Substitutions in a nanobody designed against a Cro/CI family regulator

The binder covers a surface formed mainly by β-strands on a Cro/CI family transcriptional regulator from Alteromonadales. The patch combines aliphatic side chains and a tryptophan with threonines, serines and a few charged residues. All structures and binding effects described here come from computation, not from measurement.

Target sequence: MPFGQLVQPLSTSVGENGVEVRLIEQGQGVPNVDAYWMSVAPNTRREAEAHATGTQETITVISGTLEAGNISSTQLLLPGQSIAFSADLPHVYKTQDEWVTCLITIVYHKEAIK

Starting nanobody (VHH) sequence: EVQLVESGGGLVRAGGSLRLSCAASLRTVSFSSSVVGWFRQDPGKEREFVAAIIISEDFTSYPDSVKGRFTISKDNARNAVYLQMNNLKPEDTAVYYCAVFGLDYETGQWYPYWGQGTQVTVSS

Predicted starting complex, target first:
């Protein structure tokens, strides 16, 4: 699980690390795609470790303003805006004074394990 | 193509209720795998998130400003989403927009498709 064990967010309240995640779909499409709903509390900075080699992550913001991307190359996203970045490198999510709600997709382009 | 039609707006007194409808005509996007949201906008202000539903999971989310007063729901047979708005306040006056976020499995991107909006006016 790329975001820990919060598959079913309990509410809009802050989770253990300020991030709540809910699985929407798993293993769909070609390439294989996992999709999540994510909520991030205000004034939160969450660094995420790299995923498997060859993965990409996309984020589309529904509400609030999210700063996200690879740690050295982040972008500020407004509602309706999207970013795609190499998720096999360390990356970060950062919020300002509002809750952020967004859609996260992990794209697995190749079978690195095989 | 994606077409969204909002309806159900109008003039209502404070404390009253309205039910908005969003009917989706989706040819290239699966309704069952979509996320649908309601947003509202006052003239000269930014568009504000009001409610969302993950269609496949029947999971809903609301900001604190409307939680307890507004309820989003779905009708899979009609490809429709509803927003029940209770205990309306003058501050709820806005144009309300429906948006469908469809997932493109080739790119992993979610694409928002917007309706034209429906006016809600709450008088004191």
């Amino acid at each position: 699980m790329p975001f820990g064990q919060l598959v079913q967010p309990l509410s809009t309240s802050v989770g253990e690390n300020g991030v709540e995640v809910r699985l929407i779909e798993q293993g769909q499409g070609v390439p294989n795609v996992d999709a999540y709903w994510m909520s991030v509390a205000p004034n939160t900075r969450r660094e995420a470790e790299a995923h498997a080699t060859g993965t990409q992550e996309t984020i589309t913001v529904i509400s609030g303003t999210l700063e996200a991307g690879n740690i050295s190359s982040t972008q500020l996203l407004l509602p309706g805006q999207s970013i795609a970045f190499s998720a096999d490198l360390p990356h970060v999510y950062k919020t300002q004074d509002e809750w952020v709600t967004c859609l996260i997709t992990i794209v697995y382009h190749k079978e690195a394990i095989k | 193509e994606v077409q969204l039609v909002e309806s159900g707006g109008g003039l209502v007194r404070a404390g009253g209720s309205l039910r908005l409808s969003c009917a989706a005509s989706l040819r290239t996007v699966s309704f069952s795998s979509s996320v649908v949201g309601w947003f509202r906008q006052d003239p000269g202000k930014e568009r504000e998130f009001v409610a969302a539903i993950i269609i496949s999971e029947d999971f809903t989310s609301y900001p604190d400003s409307v939680k307890g007063r507004f309820t989003i729901s779905k009708d899979n047979a009609r490809n429709a989403v509803y927003l029940q708005m209770n205990n309306l306040k003058p501050e709820d006056t806005a144009v309300y927009y429906c948006a469908v976020f469809g997932l493109d499995y080739e790119t992993g991107q979610w694409y928002p498709y917007w309706g034209q909006g429906t006016q809600v006016t709450v008088s004191s």

Residues are numbered sequentially along each chain, not by an antibody scheme. In the starting model, binder Val35 (CDR1) and Ala52, Ile54, Phe59 and Ser61 (CDR2) gather around target Trp37, while framework Phe39 and Phe49 cover target Ile62. In CDR3, Phe101 and Trp110 lie against target Thr60 and Leu103, and Tyr105 hydrogen-bonds to target Glu25. Each variant is compared with the reference, the best design so far, which is initially the starting nanobody.

1. Under G108R, predicted affinity for the target goes down. The backbone of Gly108, in CDR3, hydrogen-bonds to target Thr58 and Thr105, whereas arginine rests on target Pro31 and bonds to its backbone. The binder shifts, and hydrogen bonds from its Tyr105 and Trp110 are lost, suggesting that this design accommodates the long side chain at a cost to its neighbours.

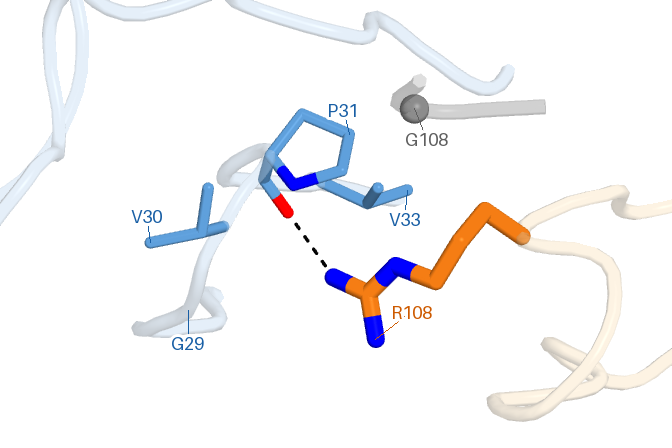
G108R near target Gly29, Val30, Pro31 and Val33, with the old binder overlaid on the new pose, the old residue gray, the new one orange and the target's residues blue. In every panel, a dashed line is a polar contact in that particular model; some don't hold up in repeat predictions, and the text doesn't count them.

2. For S33N+S56M, the prediction is that binding deteriorates sharply. In CDR1, Asn33 presses against target Glu25, which serine only grazes; in CDR2, Met56 gives up a faint contact with target Ile24. The binder moves, and its Gly108 loses the bonds to target Thr58 and Thr105. That loss may explain the result, but it cannot be assigned to either substitution.

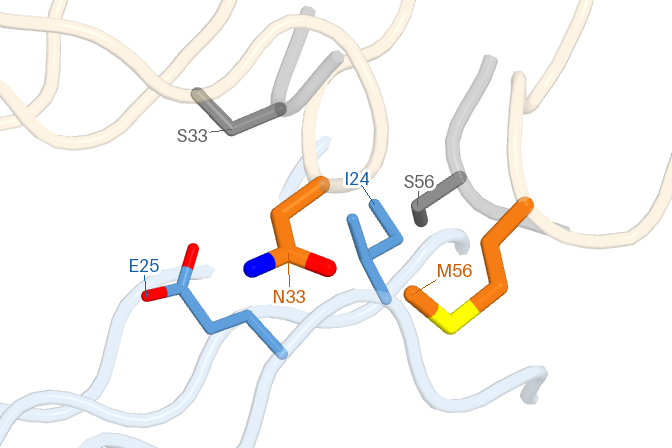
S33N+S56M with target Ile24 and Glu25.

3. The T107V variant's modelled affinity increases, and it becomes the reference. Thr107 in CDR3 only brushes target Thr58 and Val107, and its replacement makes no lasting contact, so the benefit is probably indirect. Binder Trp110 exchanges its hydrogen bond to target Thr105 for one to the backbone of target Ile104, and binder Pro112 settles against target Gly80.

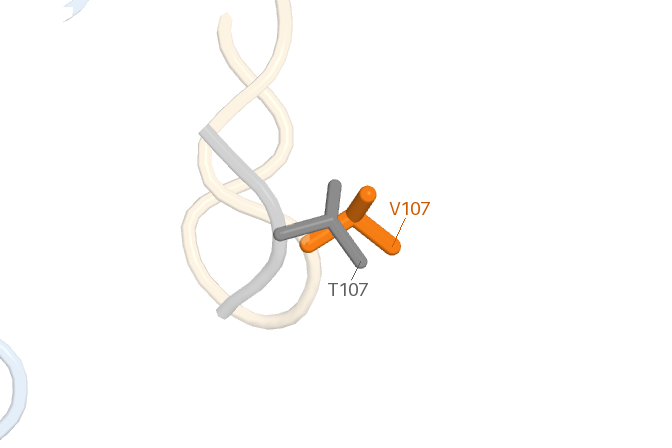
T107V, with no target residue near enough to be drawn.

4. Under S56Y+F59M, computed affinity falls steeply. In CDR2, Tyr56 is as marginal to target Ile24 as serine is, while Met59 keeps the contact of Phe59 with target Arg22 but not with Trp37. Lost aromatic packing is a plausible cause, although the two substitutions are not separated.

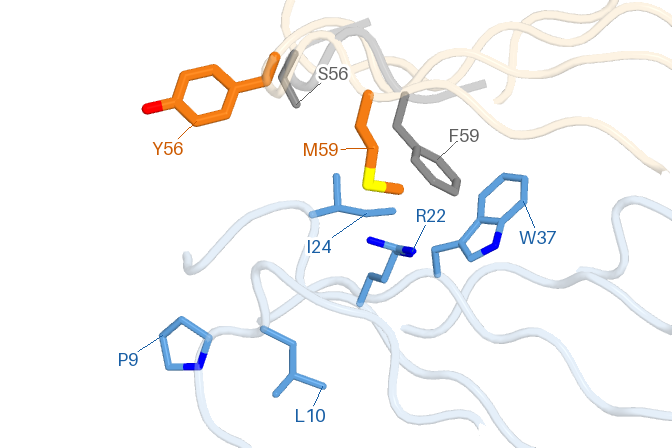
S56Y+F59M with target Pro9, Leu10, Arg22, Ile24 and Trp37.

5. For V35A+Y105E, binding is predicted to deteriorate greatly. In the reference, binder Val35 touches target Leu103 and binder Tyr105 bonds to target Glu25. The variant cannot be placed reliably, so its contacts are unknown. Alanine may leave a hydrophobic gap, and glutamate may repel target Glu25.

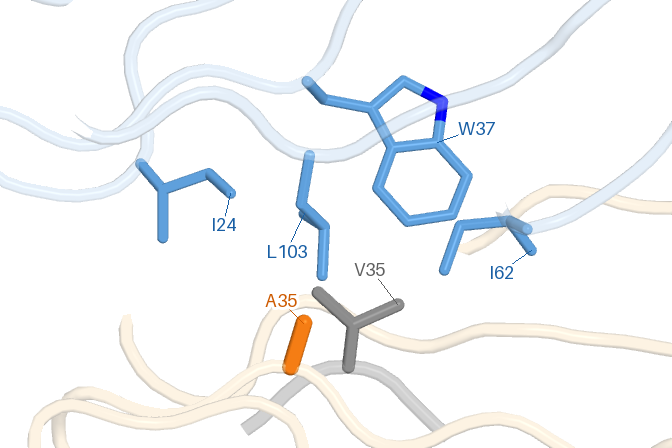
V35A with target Ile24, Trp37, Ile62 and Leu103.

6. The L103R+P112R variant's expected affinity decreases sharply. In the reference CDR3, Leu103 lies against target Val33 and Pro112 against target Gly80. Long, charged side chains probably suit these uncharged contacts poorly, but the modelled arrangement is too uncertain to show how.

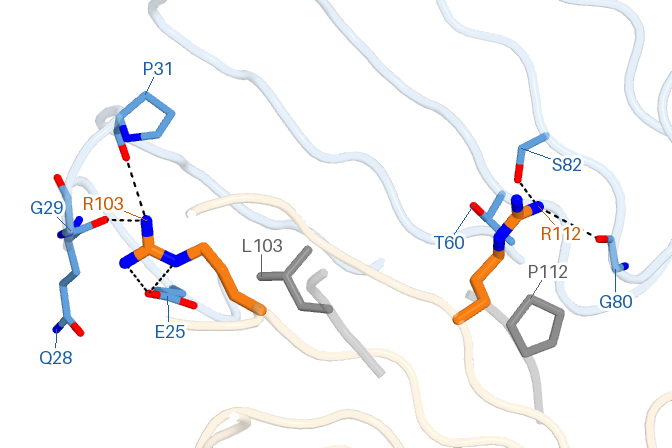
L103R+P112R with target Glu25, Gln28, Gly29, Pro31, Thr60, Gly80 and Ser82.

7. Under Y111K, predicted affinity drops far below that of the reference. Neither residue at this CDR3 position holds a contact with the target. The binder nevertheless shifts, its Tyr105 leaving target Glu25 and its Gly108 losing the bond to target Thr58, which suggests an effect on loop conformation.

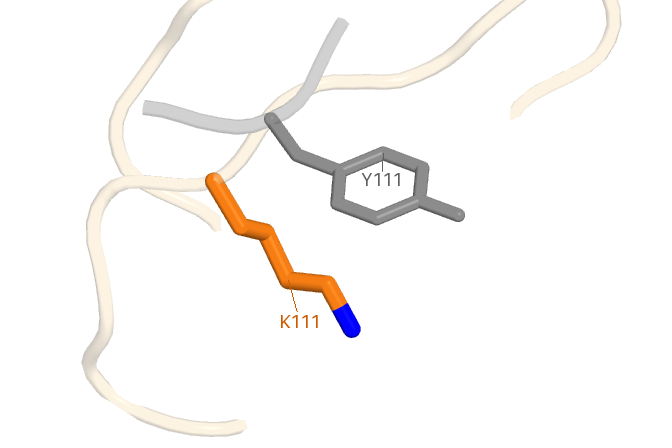
Y111K, with no target residue within drawing distance.

8. For G102A+Y105R, modelled binding improves, and both CDR3 substitutions join T107V in the reference. Arg105 forms a salt bridge with target Glu25 in place of tyrosine's hydrogen bond and packing. Ala102, like glycine, has no stable contact, though neighbouring binder Leu103 now reaches target Ala35. Charge pairing is a likely contributor, but this variant alone cannot apportion the gain.

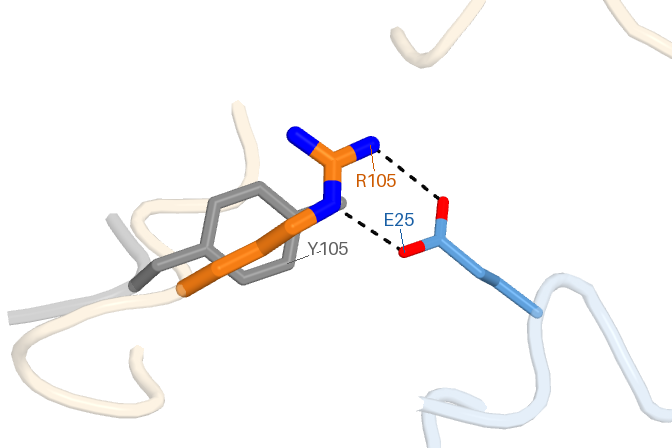
Y105R with target Glu25.

9. The R105Y variant's computed affinity decreases. The restored tyrosine hydrogen-bonds to target Glu25 and touches target Gln28, but cannot form the salt bridge. Binder Glu57 also loses its bridge to target Arg22, and binder Leu103 leaves target Ala35. Because Ala102 remains in the binder, the comparison shows that Arg105 itself contributes to the prediction.

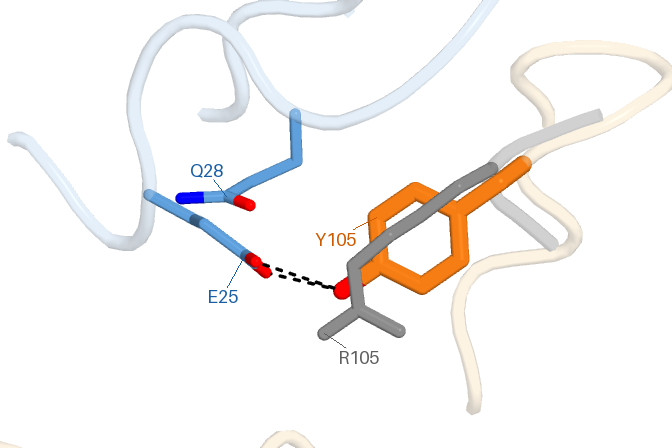
R105Y with target Glu25 and Gln28.

10. Under E57I, predicted affinity holds steady, and the reference is kept. Glu57 in CDR2 forms a salt bridge with target Arg22, whereas isoleucine merely skims target Leu23 and Ile24. This bridge appears dispensable, perhaps because its attraction barely repays the cost of removing water from the charges.

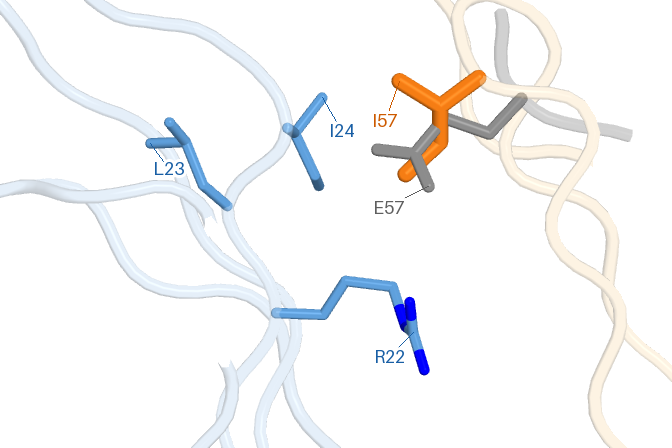
E57I with target Arg22, Leu23 and Ile24.

11. For S56R, modelled binding is essentially unchanged, and the substitution is not retained. Arginine replaces the glancing contact between CDR2 Ser56 and target Ile24 with a salt bridge to target Glu25. That carboxylate already pairs with binder Arg105, so another positive partner may add little.

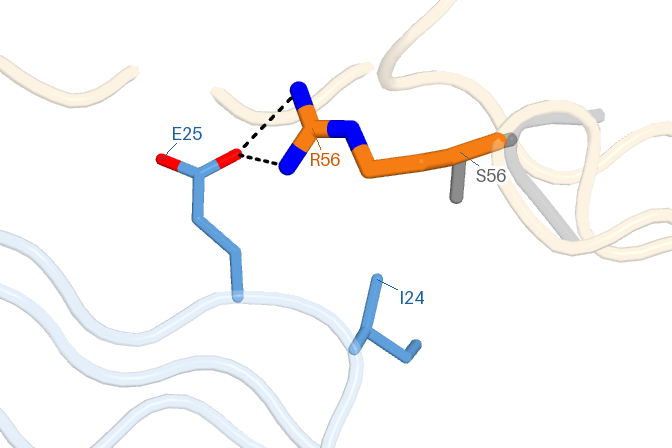
S56R with target Ile24 and Glu25.

12. The V35W variant's expected affinity decreases. Tryptophan in CDR1 keeps valine's contacts with target Trp37 and Leu103 and extends to Ile62. However, the binder is displaced, its Phe101 leaving target Thr60 and Ile62 and its Glu57 losing the bridge to target Arg22. The indole seems too bulky for an already filled part of the interface.

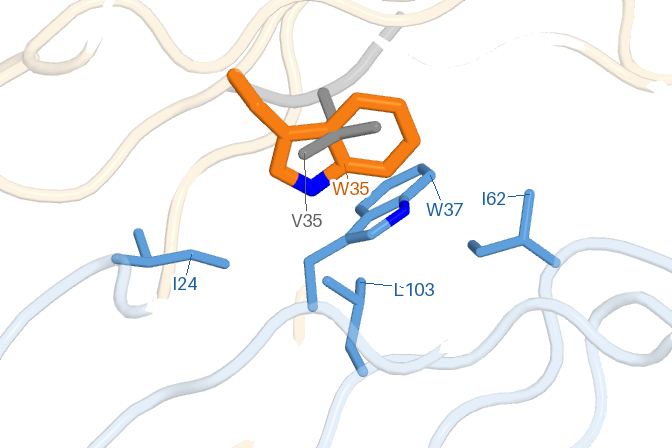
V35W with target Ile24, Trp37, Ile62 and Leu103.

13. Under P112I, computed affinity goes down. Isoleucine in CDR3 retains proline's contact with target Gly80 and adds Thr60, but binder Trp110 loses its hydrogen bonds to target Thr60 and Ile104. The rigid proline ring may hold the loop in the shape those bonds require.

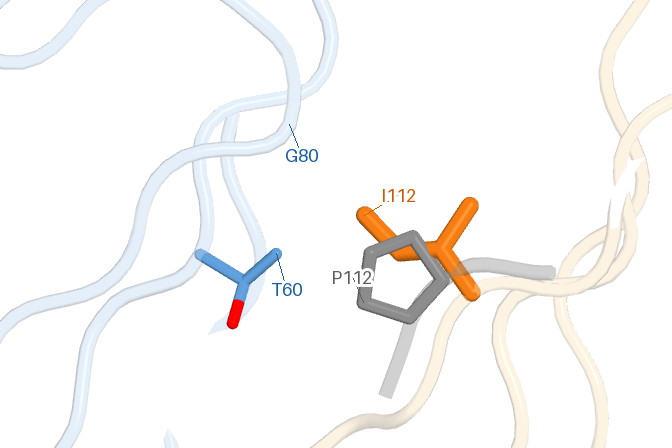
P112I with target Thr60 and Gly80.

14. For R105N, the prediction is that binding deteriorates. Binder Asn105 still reaches target Glu25, but through a neutral hydrogen bond instead of a salt bridge. Together with the tyrosine result, this points to a preference for positive charge at this position.

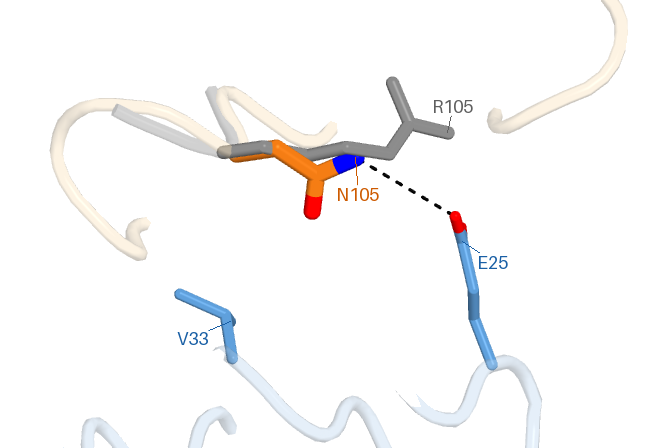
R105N with target Glu25 and Val33.

15. The Y111K variant's predicted affinity increases, and Lys111 enters the reference. Again neither tyrosine nor lysine engages the target steadily, so the contacts do not explain the gain. The same substitution is strongly unfavourable in variant 7, before G102A+Y105R, which suggests that its effect depends on the rest of CDR3.

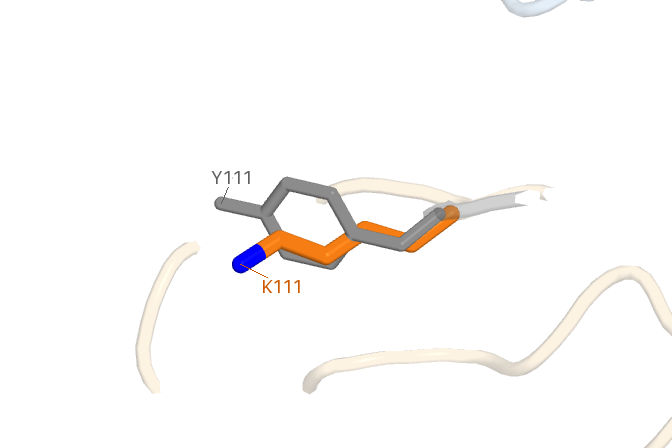
Y111K, with no target residue close enough to appear.

16. Under F59W+W110L, modelled affinity falls greatly. Trp59 in CDR2 preserves phenylalanine's contacts with target Arg22 and Trp37. Leu110 in CDR3 keeps the backbone bond to target Thr60, but loses the packing against target Ile24 and Ile104 and the bond to the latter's backbone. Removal of the large, hydrogen-bonding indole is the likelier cause, though neither substitution is tested alone.

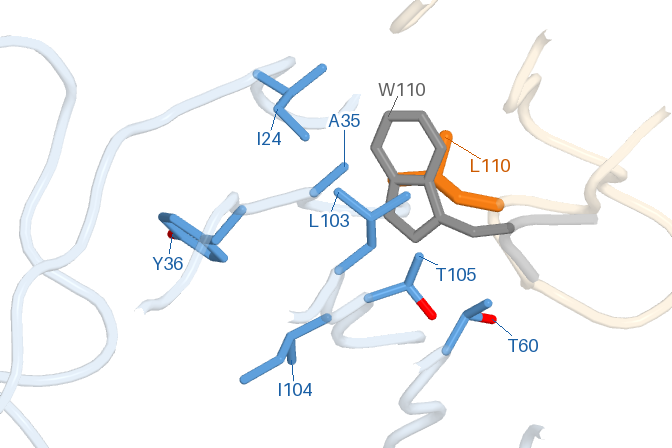
W110L with target Ile24, Ala35, Tyr36, Thr60, Leu103, Ile104 and Thr105.

17. For E57L+G108R, computed binding holds steady, and the reference stands. Binder Leu57 forgoes the salt bridge to target Arg22. Binder Arg108 loses the backbone bond to target Thr58, but keeps that to Thr105 and lies along target Pro31, Val33 and Val107. This packing may offset the losses, although both the background and the accompanying substitution differ from variant 1.

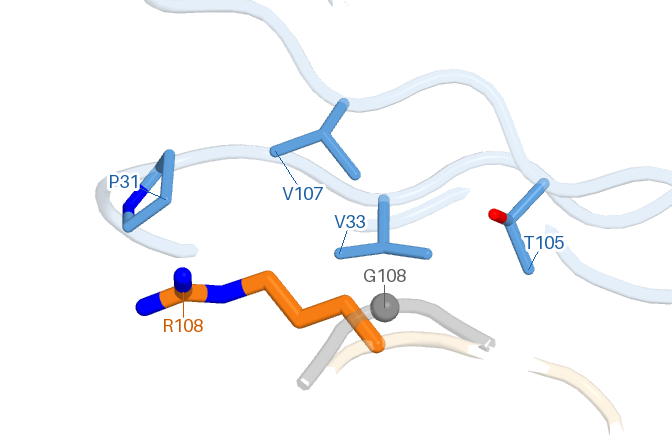
G108R with target Pro31, Val33, Thr105 and Val107.

The best design is variant 15, which carries G102A+Y105R+T107V+Y111K. It is predicted to bind far better than the starting nanobody, and its interface is modelled with confidence.

Final sequence: EVQLVESGGGLVRAGGSLRLSCAASLRTVSFSSSVVGWFRQDPGKEREFVAAIIISEDFTSYPDSVKGRFTISKDNARNAVYLQMNNLKPEDTAVYYCAVFALDREVGQWKPYWGQGTQVTVSS

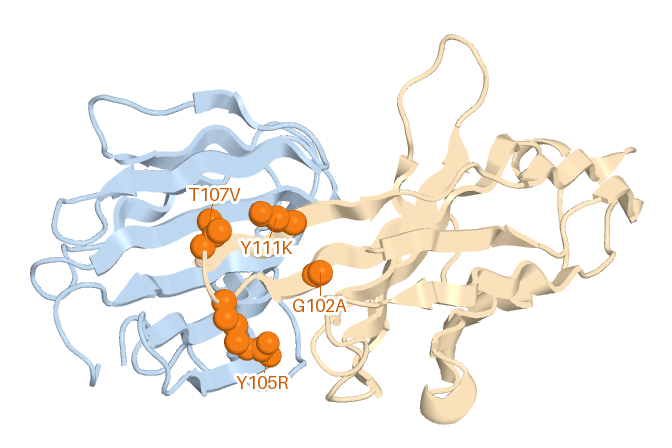
The final complex, with the target pale blue, the binder pale orange and the side chains that differ from the start as orange spheres.

Against this target, the predictions favor a closely fitted hydrophobic cover for target Trp37, Ile62 and Leu103. The binder supplies it through a medium-sized Val35, together with Ile54 and the aromatic Phe39, Phe49, Phe59 and Phe101. In CDR3, they favor Arg105 as a positive partner for target Glu25, along with Trp110 for packing and hydrogen bonding and backbone bonds from position 108. Binder Val107 and Pro112 appear to support that arrangement, whereas Lys111 helps, and Arg108 is tolerated, only in some contexts. Salt bridges from binder positions 56 and 57 make little predicted difference. The changes to avoid are excess bulk at binder position 35, neutral or probably acidic residues at 105, and any new contact gained by displacing the CDR3 hydrogen bonds. With less certainty, because the evidence comes from paired substitutions, the predictions also argue for keeping the aromatic rings at binder positions 59 and 110 and against placing arginines at 103 and 112.